Interviewer: Which surface of the target does this minibinder cover?

Designer: A mostly helical patch on putative ABC transporter arginine-binding protein 2 from Escherichia coli, where exposed hydrophobic side chains lie among charged ones. Every structure and outcome here is computed rather than measured.

Interviewer: The target sequence is: AETIRFATEASYPPFESIDANNQIVGFDVDLAQALCKEIDATCTFSNQAFDSLIPSLKFRRVEAVMAGMDITPEREKQVLFTTPYYDNSALFVGQQGKYTSVDQLKGKKVGVQNGTTHQKFIMDKHPEITTVPYDSYQNAKLDLQNGRIDGVFGDTAVVTEWLKDNPKLAAVGDKVTDKDYFGTGLGIAVRQGNTELQQKLNTALEKVKKDGTYETIYNKWFQK

The starting binder is: SYAGMDVEDAIMAGIADYRARYSNDDPADVERFFRAVFREAGLPDVSDERVAEAVELGRLPLR

Here is the predicted structure of the unmutated complex.
């Protein structure tokens, strides 16, 4: 059977993270394994920094990247994406009871991961908010819990996961679905020109969406 | 240290270091950084095309 090496950044639950047994787990991993079963491939995952993922494709270190990665025009200049496998959006989170709308965050400190579309969105659309850059959303979450910042803005799935176990945190306003920043969806990246692998993954994705496999995986990671 | 890295390893390490140290993505600043990376790696003759590639990759959004 064919081997497909996937790279990811396993610090992004529920999409990917490291479990107690030091294994990479998450929605992206379960979906990739289902796609690989449809392709009759053996798939492996490796963990690396997000900013090295696209270079790893270009430099032929891996065949695919699946890391909660938005399909964007800038990235499409460097790699080829499957059709979207997840409709992405973003959400502001703050202290329970403190803010009910994004307008109330004017002049406040909001954490973002440095170099993200979330950072760019706030800088472009909410310049009155003071962005505080973080290397990871885990550090931003800690500062929010301790009151060092007033909010965090990140992928809806990621920040909503926090709310389940943190009753002192709450969403601020509605989720953001701005197509120019978040509305394109998440894709699996392969090397530019590798249309054969792209098409195999697209066909497998369509099949798992039709046969109930996608829904089962989705419910496992997002409905609980 | 970049010493002894080939071009591609130097690009990948440099991207991580640039992102950890700086928040701006001005093409000229990114280029100066990668030329220094290649000098430190012992690769002074890296082509302008490879430098441009490093700059494009180093300026991609993190997430």
């Amino acid at each position: 059977a064919e081997t497909i090496r996937f790279a990811t950044e396993a610090s992004y639950p529920p999409f990917e993270s490291i479990d107690a047994n030091n294994q990479i787990v998450g929605f992206d991993v379960d979906l990739a394994q289902a796609l690989c079963k449809e392709i009759d491939a053996t798939c492996t995952f490796s963990n690396q920094a997000f900013d090295s993922l696209i270079p790893s494709l270009k430099f032929r270190r891996v065949e695919a990247v699946m890391a909660g990665m938005d399909i964007t025009p800038e990235r499409e200049k460097q790699v080829l994406f499957t059709t979207p496998y997840y409709d992405n959006s973003a959400l502001f989170v703050g202290q329970q009871g403190k803010y009910t709308s994004v307008d109330q965050l004017k002049g406040k400190k909001v954490g973002v991961q440095n170099g993200t579309t979330h950072q760019k969105f706030i800088m472009d659309k909410h310049p009155e908010i003071t962005t505080v850059p973080y290397d990871s959303y885990q550090n931003a979450k800690l500062d929010l819990q301790n009151g060092r910042i007033d909010g965090v803005f990140g992928d809806t799935a990621v920040v909503t996961e926090w709310l389940k176990d943190n009753p002192k945190l709450a969403a601020v306003g509605d989720k953001v679905t701005d197509k120019d920043y978040f509305g394109t969806g998440l894709g699996i990246a392969v090397r530019q020109g590798n249309t054969e692998l792209q098409q195999k993954l697209n066909t497998a994705l369509e099949k798992v969406k039709k046969d109930g496999t996608y829904e089962t995986i989705y419910n496992k990671w997002f409905q609980k | 240290s970049y010493a002894g890295m080939d071009v591609e390893d130097a690009i990948m390490a440099g991207i991580a270091d640039y992102r950890a140290r700086y928040s701006n993505d001005d093409p000229a600043d990114v280029e100066r950084f990668f030329r220094a990376v290649f000098r430190e790696a012992g690769l002074p003759d890296v082509s302008d095309e490879r430098v441009a590639e490093a700059v494009e990759l180093g300026r991609l959004p993190l997430r």

Does Arg63→Ile, at the binder's tail end, damage the interface?

Designer: No, binding is predicted to hold, and the starting design remains our reference, the best so far. Arginine forms a salt bridge with target Glu9, rests against target Tyr12 and Phe50, and hydrogen-bonds to the target's Ala67 backbone. Isoleucine touches target Glu74 instead. The contacts don't explain why that trade costs so little.

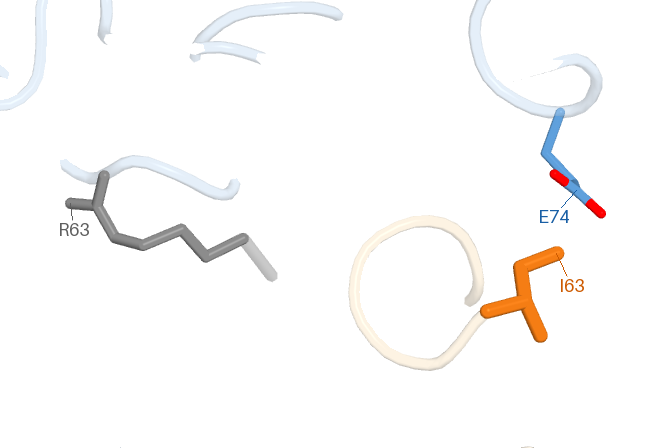
Arg63→Ile near target Glu74, with the old binder overlaid on the new pose, the old side chain gray, the new one orange and target residues blue. Here and below, any dashes link polar atoms that lie close in one sampled model; a bond that most other predictions lack is treated as absent in the text.

Interviewer: Imagine the reference with Glu8→Phe in helix 1 and Leu62→Arg in the tail. How does affinity compare?

Designer: Predicted affinity is lower. Phenylalanine spreads over target Pro55, Ser56, Phe59 and Arg61, but binder positions 8 and 9 lose their salt bridges to that arginine. Arg62 hydrogen-bonds to the backbone of target Asn114 and Gly115, which leucine only grazes.

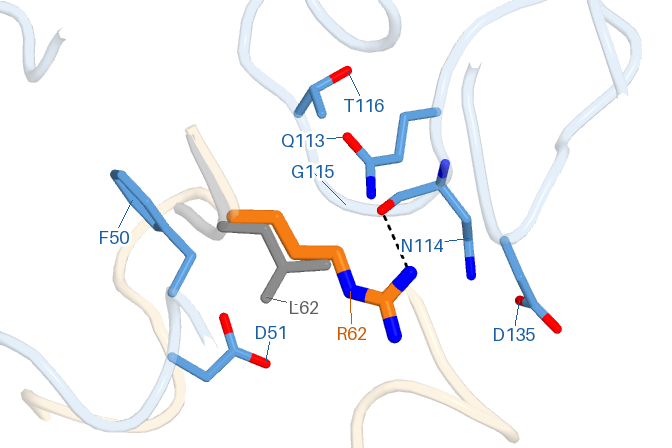
Leu62→Arg with target Asn114, Gly115 and Thr116.

Interviewer: Is Glu8→Phe alone a downgrade?

Designer: Yes, a predicted downgrade. The ring covers the same patch, and the same salt bridges disappear. Extra hydrophobic contact apparently fails to repay the loss of an acid near target Arg61.

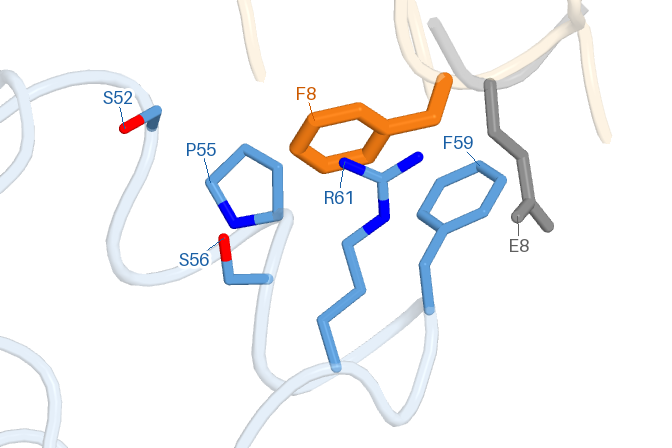
Glu8→Phe with target Pro55, Ser56, Phe59 and Arg61.

Interviewer: Does combining Glu8→Phe, Asp29→Leu and Leu62→Arg give better affinity?

Designer: No, poorer predicted affinity. Binder position 29, in helix 2, makes no lasting target contact either way. Arg62 now pairs with target Asp135, but Phe8 again removes the acid beside target Arg61, plausibly the shared liability.

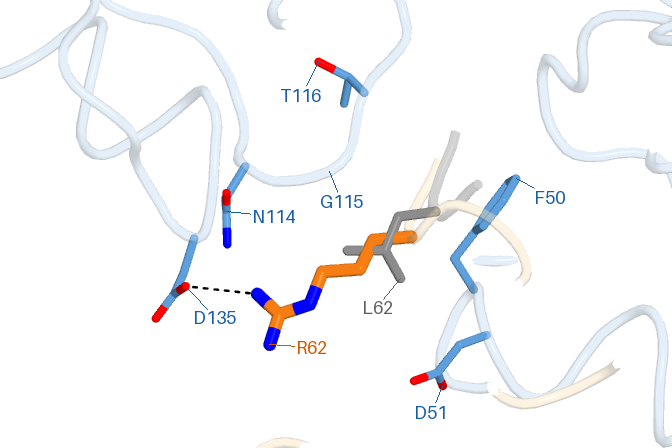
Leu62→Arg with target Asn114, Gly115 and Asp135.

Interviewer: Do Glu8→Asp and Ile15→Phe, both in helix 1, harm the interface?

Designer: Yes, modelled binding suffers. The shorter aspartate still touches target Phe59 but loses the bridge to target Arg61. Phe15 adds target Pro55 to isoleucine's contact with target Asp51, while binder Leu57 leaves that proline. Either edit could be responsible.

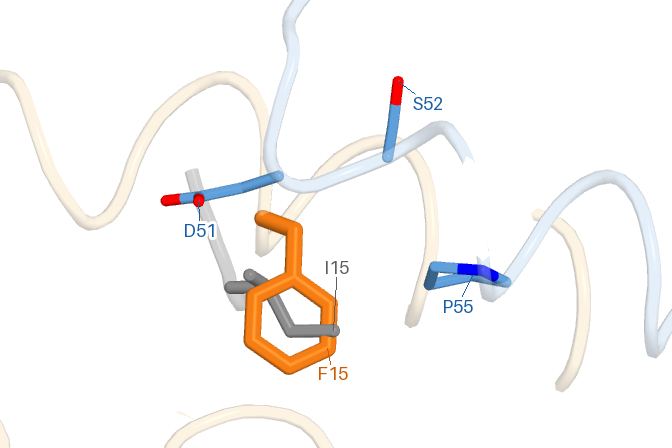
Ile15→Phe with target Asp51, Ser52 and Pro55.

Interviewer: Picture a candidate with Ile15→Lys and, in helix 3, Arg50→Glu. How does it compare?

Designer: Its expected affinity is lower than the reference's. Lys15 lies against target Asp51 and Pro55 without forming a salt bridge, and binder position 50 loses its faint touch on target Phe59. The tail also loses hydrogen bonds to target Arg75 and Ala67, so the cost may be indirect.

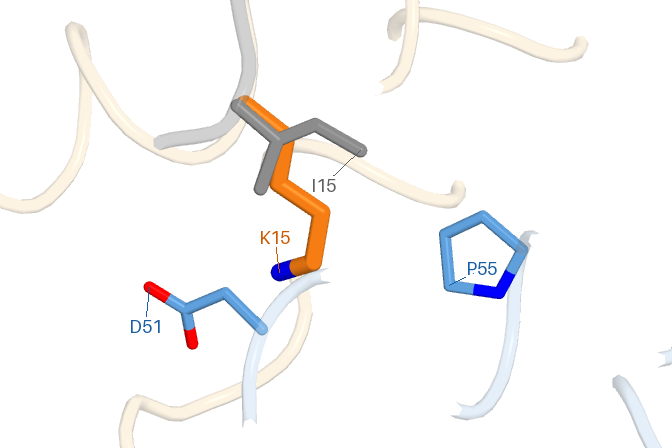
Ile15→Lys with target Asp51 and Pro55.

Interviewer: Should Glu8→Asp with Leu60→Phe count as a downgrade?

Designer: Yes, a large predicted one. Leu60, in the binder's tail, nestles against target Ile54 and Gln78. A rigid ring may fit poorly there, but this candidate has no reliable placement from which to read new contacts.

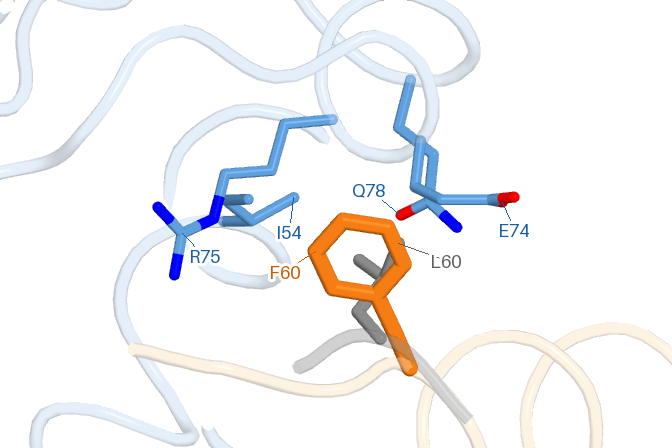
Leu60→Phe with target Ile54, Glu74, Arg75 and Gln78.

Interviewer: Does Glu8→Asp with Ile11→Leu, in helix 1, improve affinity?

Designer: No, computed affinity is far poorer. Both positions still touch target Phe59, but position 8 loses its salt bridge, binder Leu57 leaves target Pro55, and binder Pro61 loses its hydrogen bond to target Arg75. Isoleucine's branching may help seat the helix, though that edit isn't isolated.

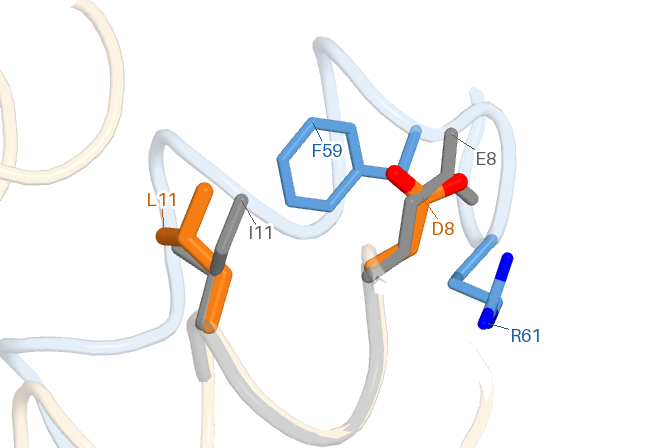
Glu8→Asp and Ile11→Leu with target Phe59 and Arg61.

Interviewer: Does Glu8→Asp with Leu62→Arg damage the interface?

Designer: No, it is predicted to benefit binding, and both edits enter the reference. Asp8 keeps target Phe59 and a negative charge, though not the salt bridge. Arg62 settles against target Asn114 and Gly115, a polar loop that may suit it better than leucine. Neither edit can take sole credit.

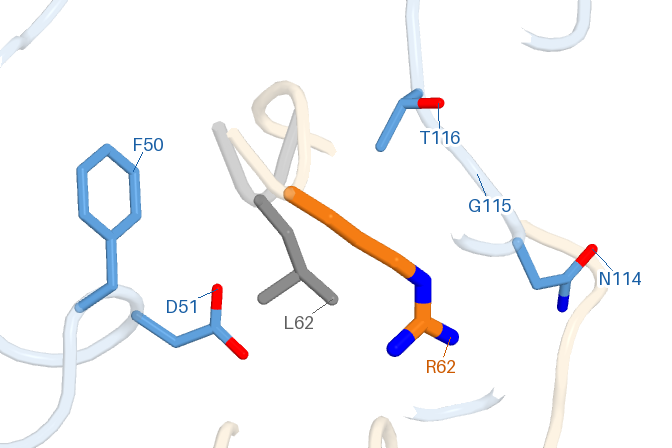
Leu62→Arg with target Asp51, Asn114 and Gly115.

Interviewer: Suppose this reference gains Ser1→Met, Asp9→Glu and Leu57→Ile. Where does affinity land?

Designer: Far lower, by prediction. Binder position 1 has no steady contact before or after. In helix 1, Glu9 only brushes target Arg61, where aspartate makes a salt bridge. In helix 3, Ile57 keeps target Pro55 and Lys58 but loses target Gln78. Both swaps conserve chemistry, suggesting that geometry matters.

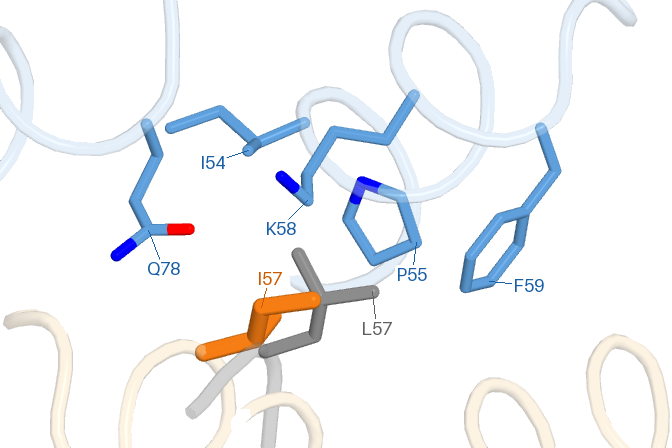
Leu57→Ile with target Pro55, Lys58 and Gln78.

Interviewer: Is a candidate with Asp8→Phe, Met12→Ile and Val30→Ile a step down?

Designer: No, a slight predicted upgrade, and all three carry forward. Phe8 extends from target Phe59 to target Pro55, Ser56 and Arg61. Position 12, in helix 1, moves from target Phe59 to target Ser52 and Pro55, while position 30, in helix 2, stays off the interface. Binder Asp6 replaces Asp9 in bridging to target Arg61.

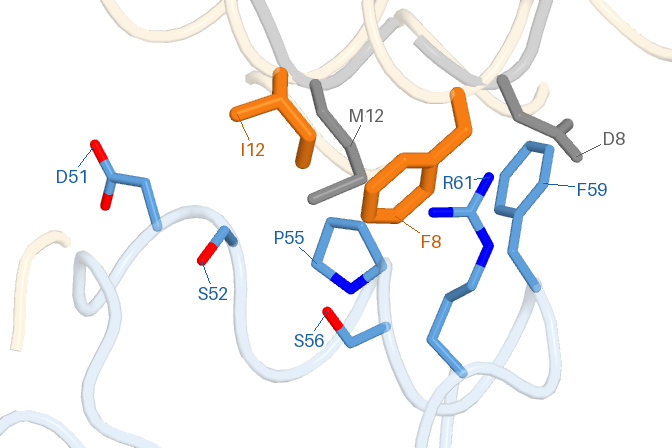
Met12→Ile and Asp8→Phe with target Ser52, Pro55, Phe59 and Arg61.

Interviewer: Do Phe8→Asp and Leu60→Phe together raise affinity?

Designer: No, predicted affinity is much poorer. Asp8 retains only target Phe59. Phe60 meets target Ile54, Glu74, Arg75 and Gln78, just as leucine does, but the binder shifts on the target, perhaps to accommodate the ring.

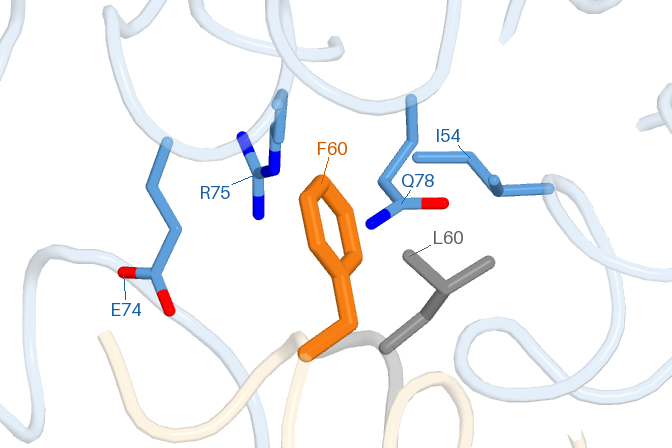
Leu60→Phe with target Ile54, Glu74, Arg75 and Gln78.

Interviewer: Does Arg50→Glu with Leu60→Phe hurt the interface?

Designer: Yes, binding is expected to suffer badly. In the reference, Arg50 leans on target Phe59 and Leu60 sits by target Ile54. The candidate's placement is too uncertain to describe, but Phe60 is again a suspect.

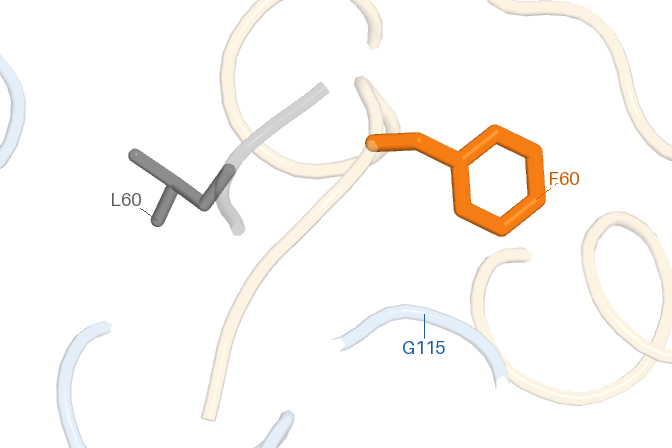
Leu60→Phe with target Gly115, the old binder overlaid on the new pose.

Interviewer: Imagine only Phe8→Asp. How does affinity compare?

Designer: Predicted affinity is higher, making this the reference. Position 8 shrinks back to target Phe59, binder Asp9 regains its bridge to target Arg61, and binder Ile12 trades target Ser52 for Ser56 and Phe59. A small acid seems to leave its neighbours room. This also pins the loss in the Phe8→Asp, Leu60→Phe pairing on Phe60.

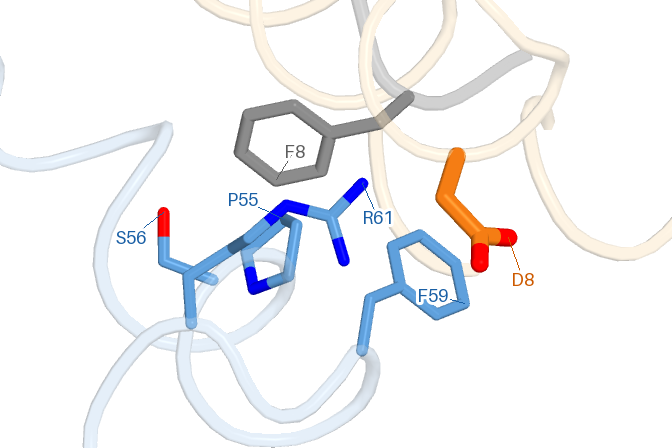
Phe8→Asp with target Pro55, Ser56, Phe59 and Arg61.

Interviewer: Are the tail edits Pro61→Gln and Arg63→Tyr a downgrade?

Designer: Yes, a steep one in the prediction. Proline rests on target Glu74 and Arg75, with a backbone hydrogen bond to the latter, whereas glutamine hardly engages. Tyr63 keeps target Tyr12, Phe50 and Ala67 and adds target Gly68, but cannot form the salt bridge with target Glu9. Losing proline's rigidity may loosen the tail.

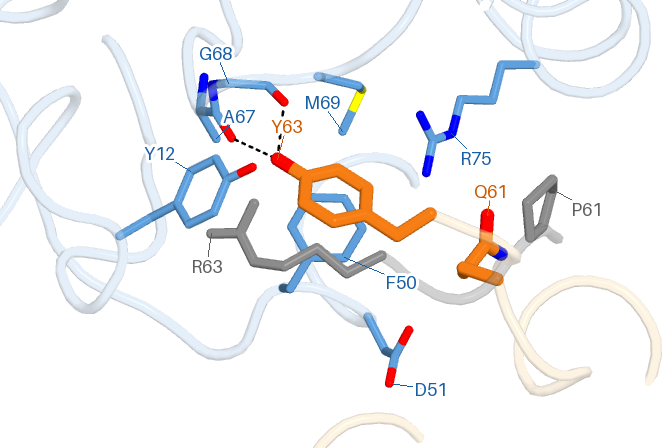
Arg63→Tyr and Pro61→Gln with target Tyr12, Phe50, Gly68 and Arg75.

Interviewer: Do Ile12→Val and, in helix 3, Glu56→Thr give better affinity?

Designer: No, poorer computed affinity. Valine keeps target Pro55 and Phe59 but misses target Ser56, and threonine loses glutamate's hydrogen bond to target Gln78. Both are shorter, so reach may be the problem.

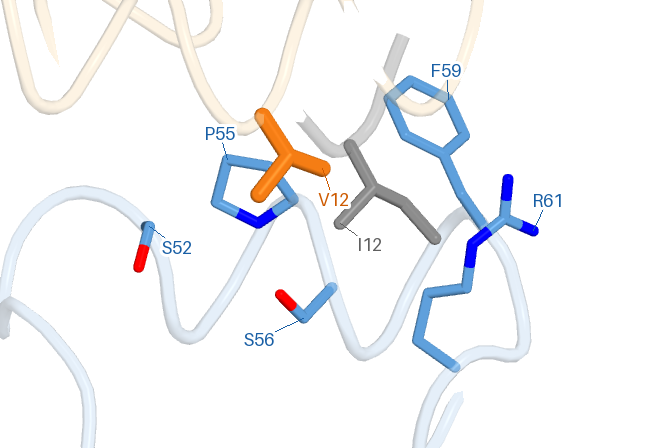
Ile12→Val with target Pro55, Ser56 and Phe59.

Interviewer: Does Ile12→Met with Pro61→Gln weaken the interface?

Designer: Yes, modelled binding suffers greatly. Met12 exchanges target Pro55 for target Arg61, and Gln61 again gives up proline's hold on target Glu74 and Arg75. Both candidates with Gln61 fare badly, which implicates it without isolating it.

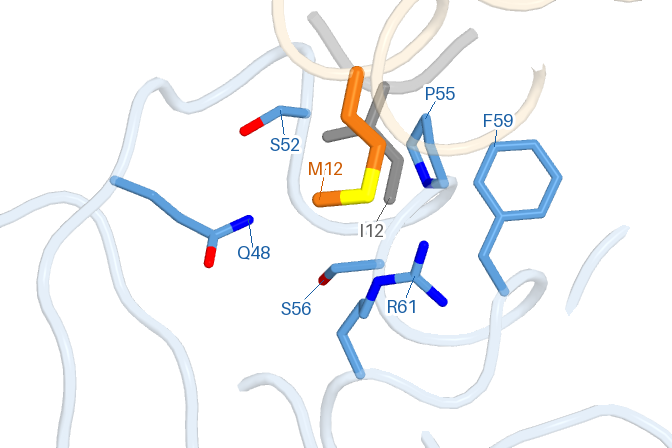
Ile12→Met with target Pro55, Ser56, Phe59 and Arg61.

Interviewer: Consider Asp8→Glu, Ile12→Met and Arg50→Ala together. How does that compare?

Designer: Much lower predicted affinity. Glu8 bridges to target Arg61, but binder Asp6 stops doing so. Met12 swaps target Pro55 and Ser56 for Ser52, Ala50 loses a glancing contact with target Phe59, and binder Ile15 leaves target Asp51 and Pro55. The longer side chains at 8 and 12 may unseat helix 1.

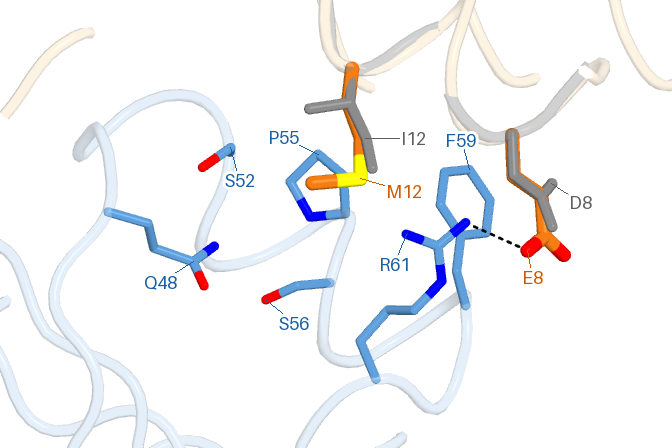
Ile12→Met and Asp8→Glu with target Ser52, Phe59 and Arg61, the old binder overlaid on the new pose.

Interviewer: Is Glu56→Asn a downgrade?

Designer: No, essentially a lateral move by prediction, so the reference stands. Asparagine loses the hydrogen bond to target Gln78, and binder Arg19 loses its bridge to target Asp51. The Val12, Thr56 candidate loses these too, hinting that valine is the costlier edit there.

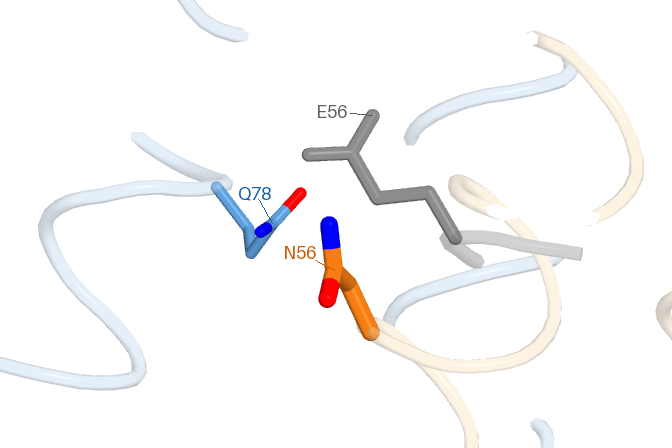
Glu56→Asn with target Gln78.

Interviewer: Which design comes out best overall?

Designer: The one carrying Glu8→Asp, Met12→Ile, Val30→Ile and Leu62→Arg, predicted to bind far better than the start. Its sequence is: SYAGMDVDDAIIAGIADYRARYSNDDPADIERFFRAVFREAGLPDVSDERVAEAVELGRLPRR

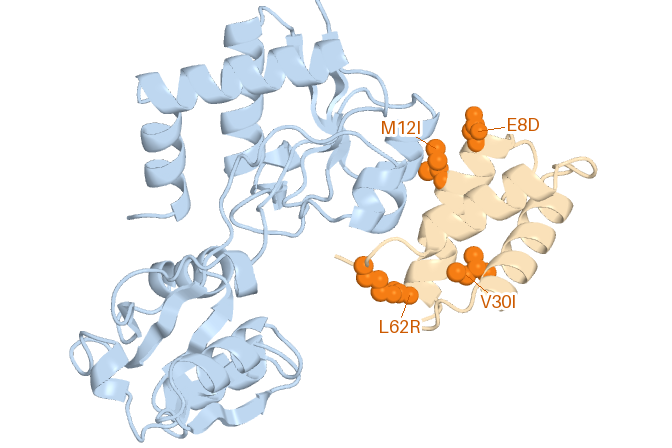
The whole final complex, target pale blue and binder pale orange, with side chains that differ from the start as orange spheres.

Interviewer: So what does this target want from a binder?

Designer: The predictions favor aliphatic side chains around target Pro55 and Phe59, supplied by binder Ile11, Ile12, Ile15 and Leu57. Beside them they favor short acids, with binder Asp6 and Asp9 pairing with target Arg61 and Asp8 resting on target Phe59. In the tail, they favor Leu60 against target Ile54 and Gln78, and Pro61 against target Glu74 and Arg75.

Some credit remains shared. Binder Ile12 arrives with Ile30, and Arg62 arrives with Asp8 and has no steady contact in the final complex. Binder positions 56 and 63 look more forgiving, tolerating asparagine and isoleucine respectively.

The predictions argue against phenylalanine at binder positions 8 and 60 and, less directly, against glutamine at 61 or valine at 12. On this surface, they favor side chains that preserve their neighbours' contacts over those that simply cover more of the target.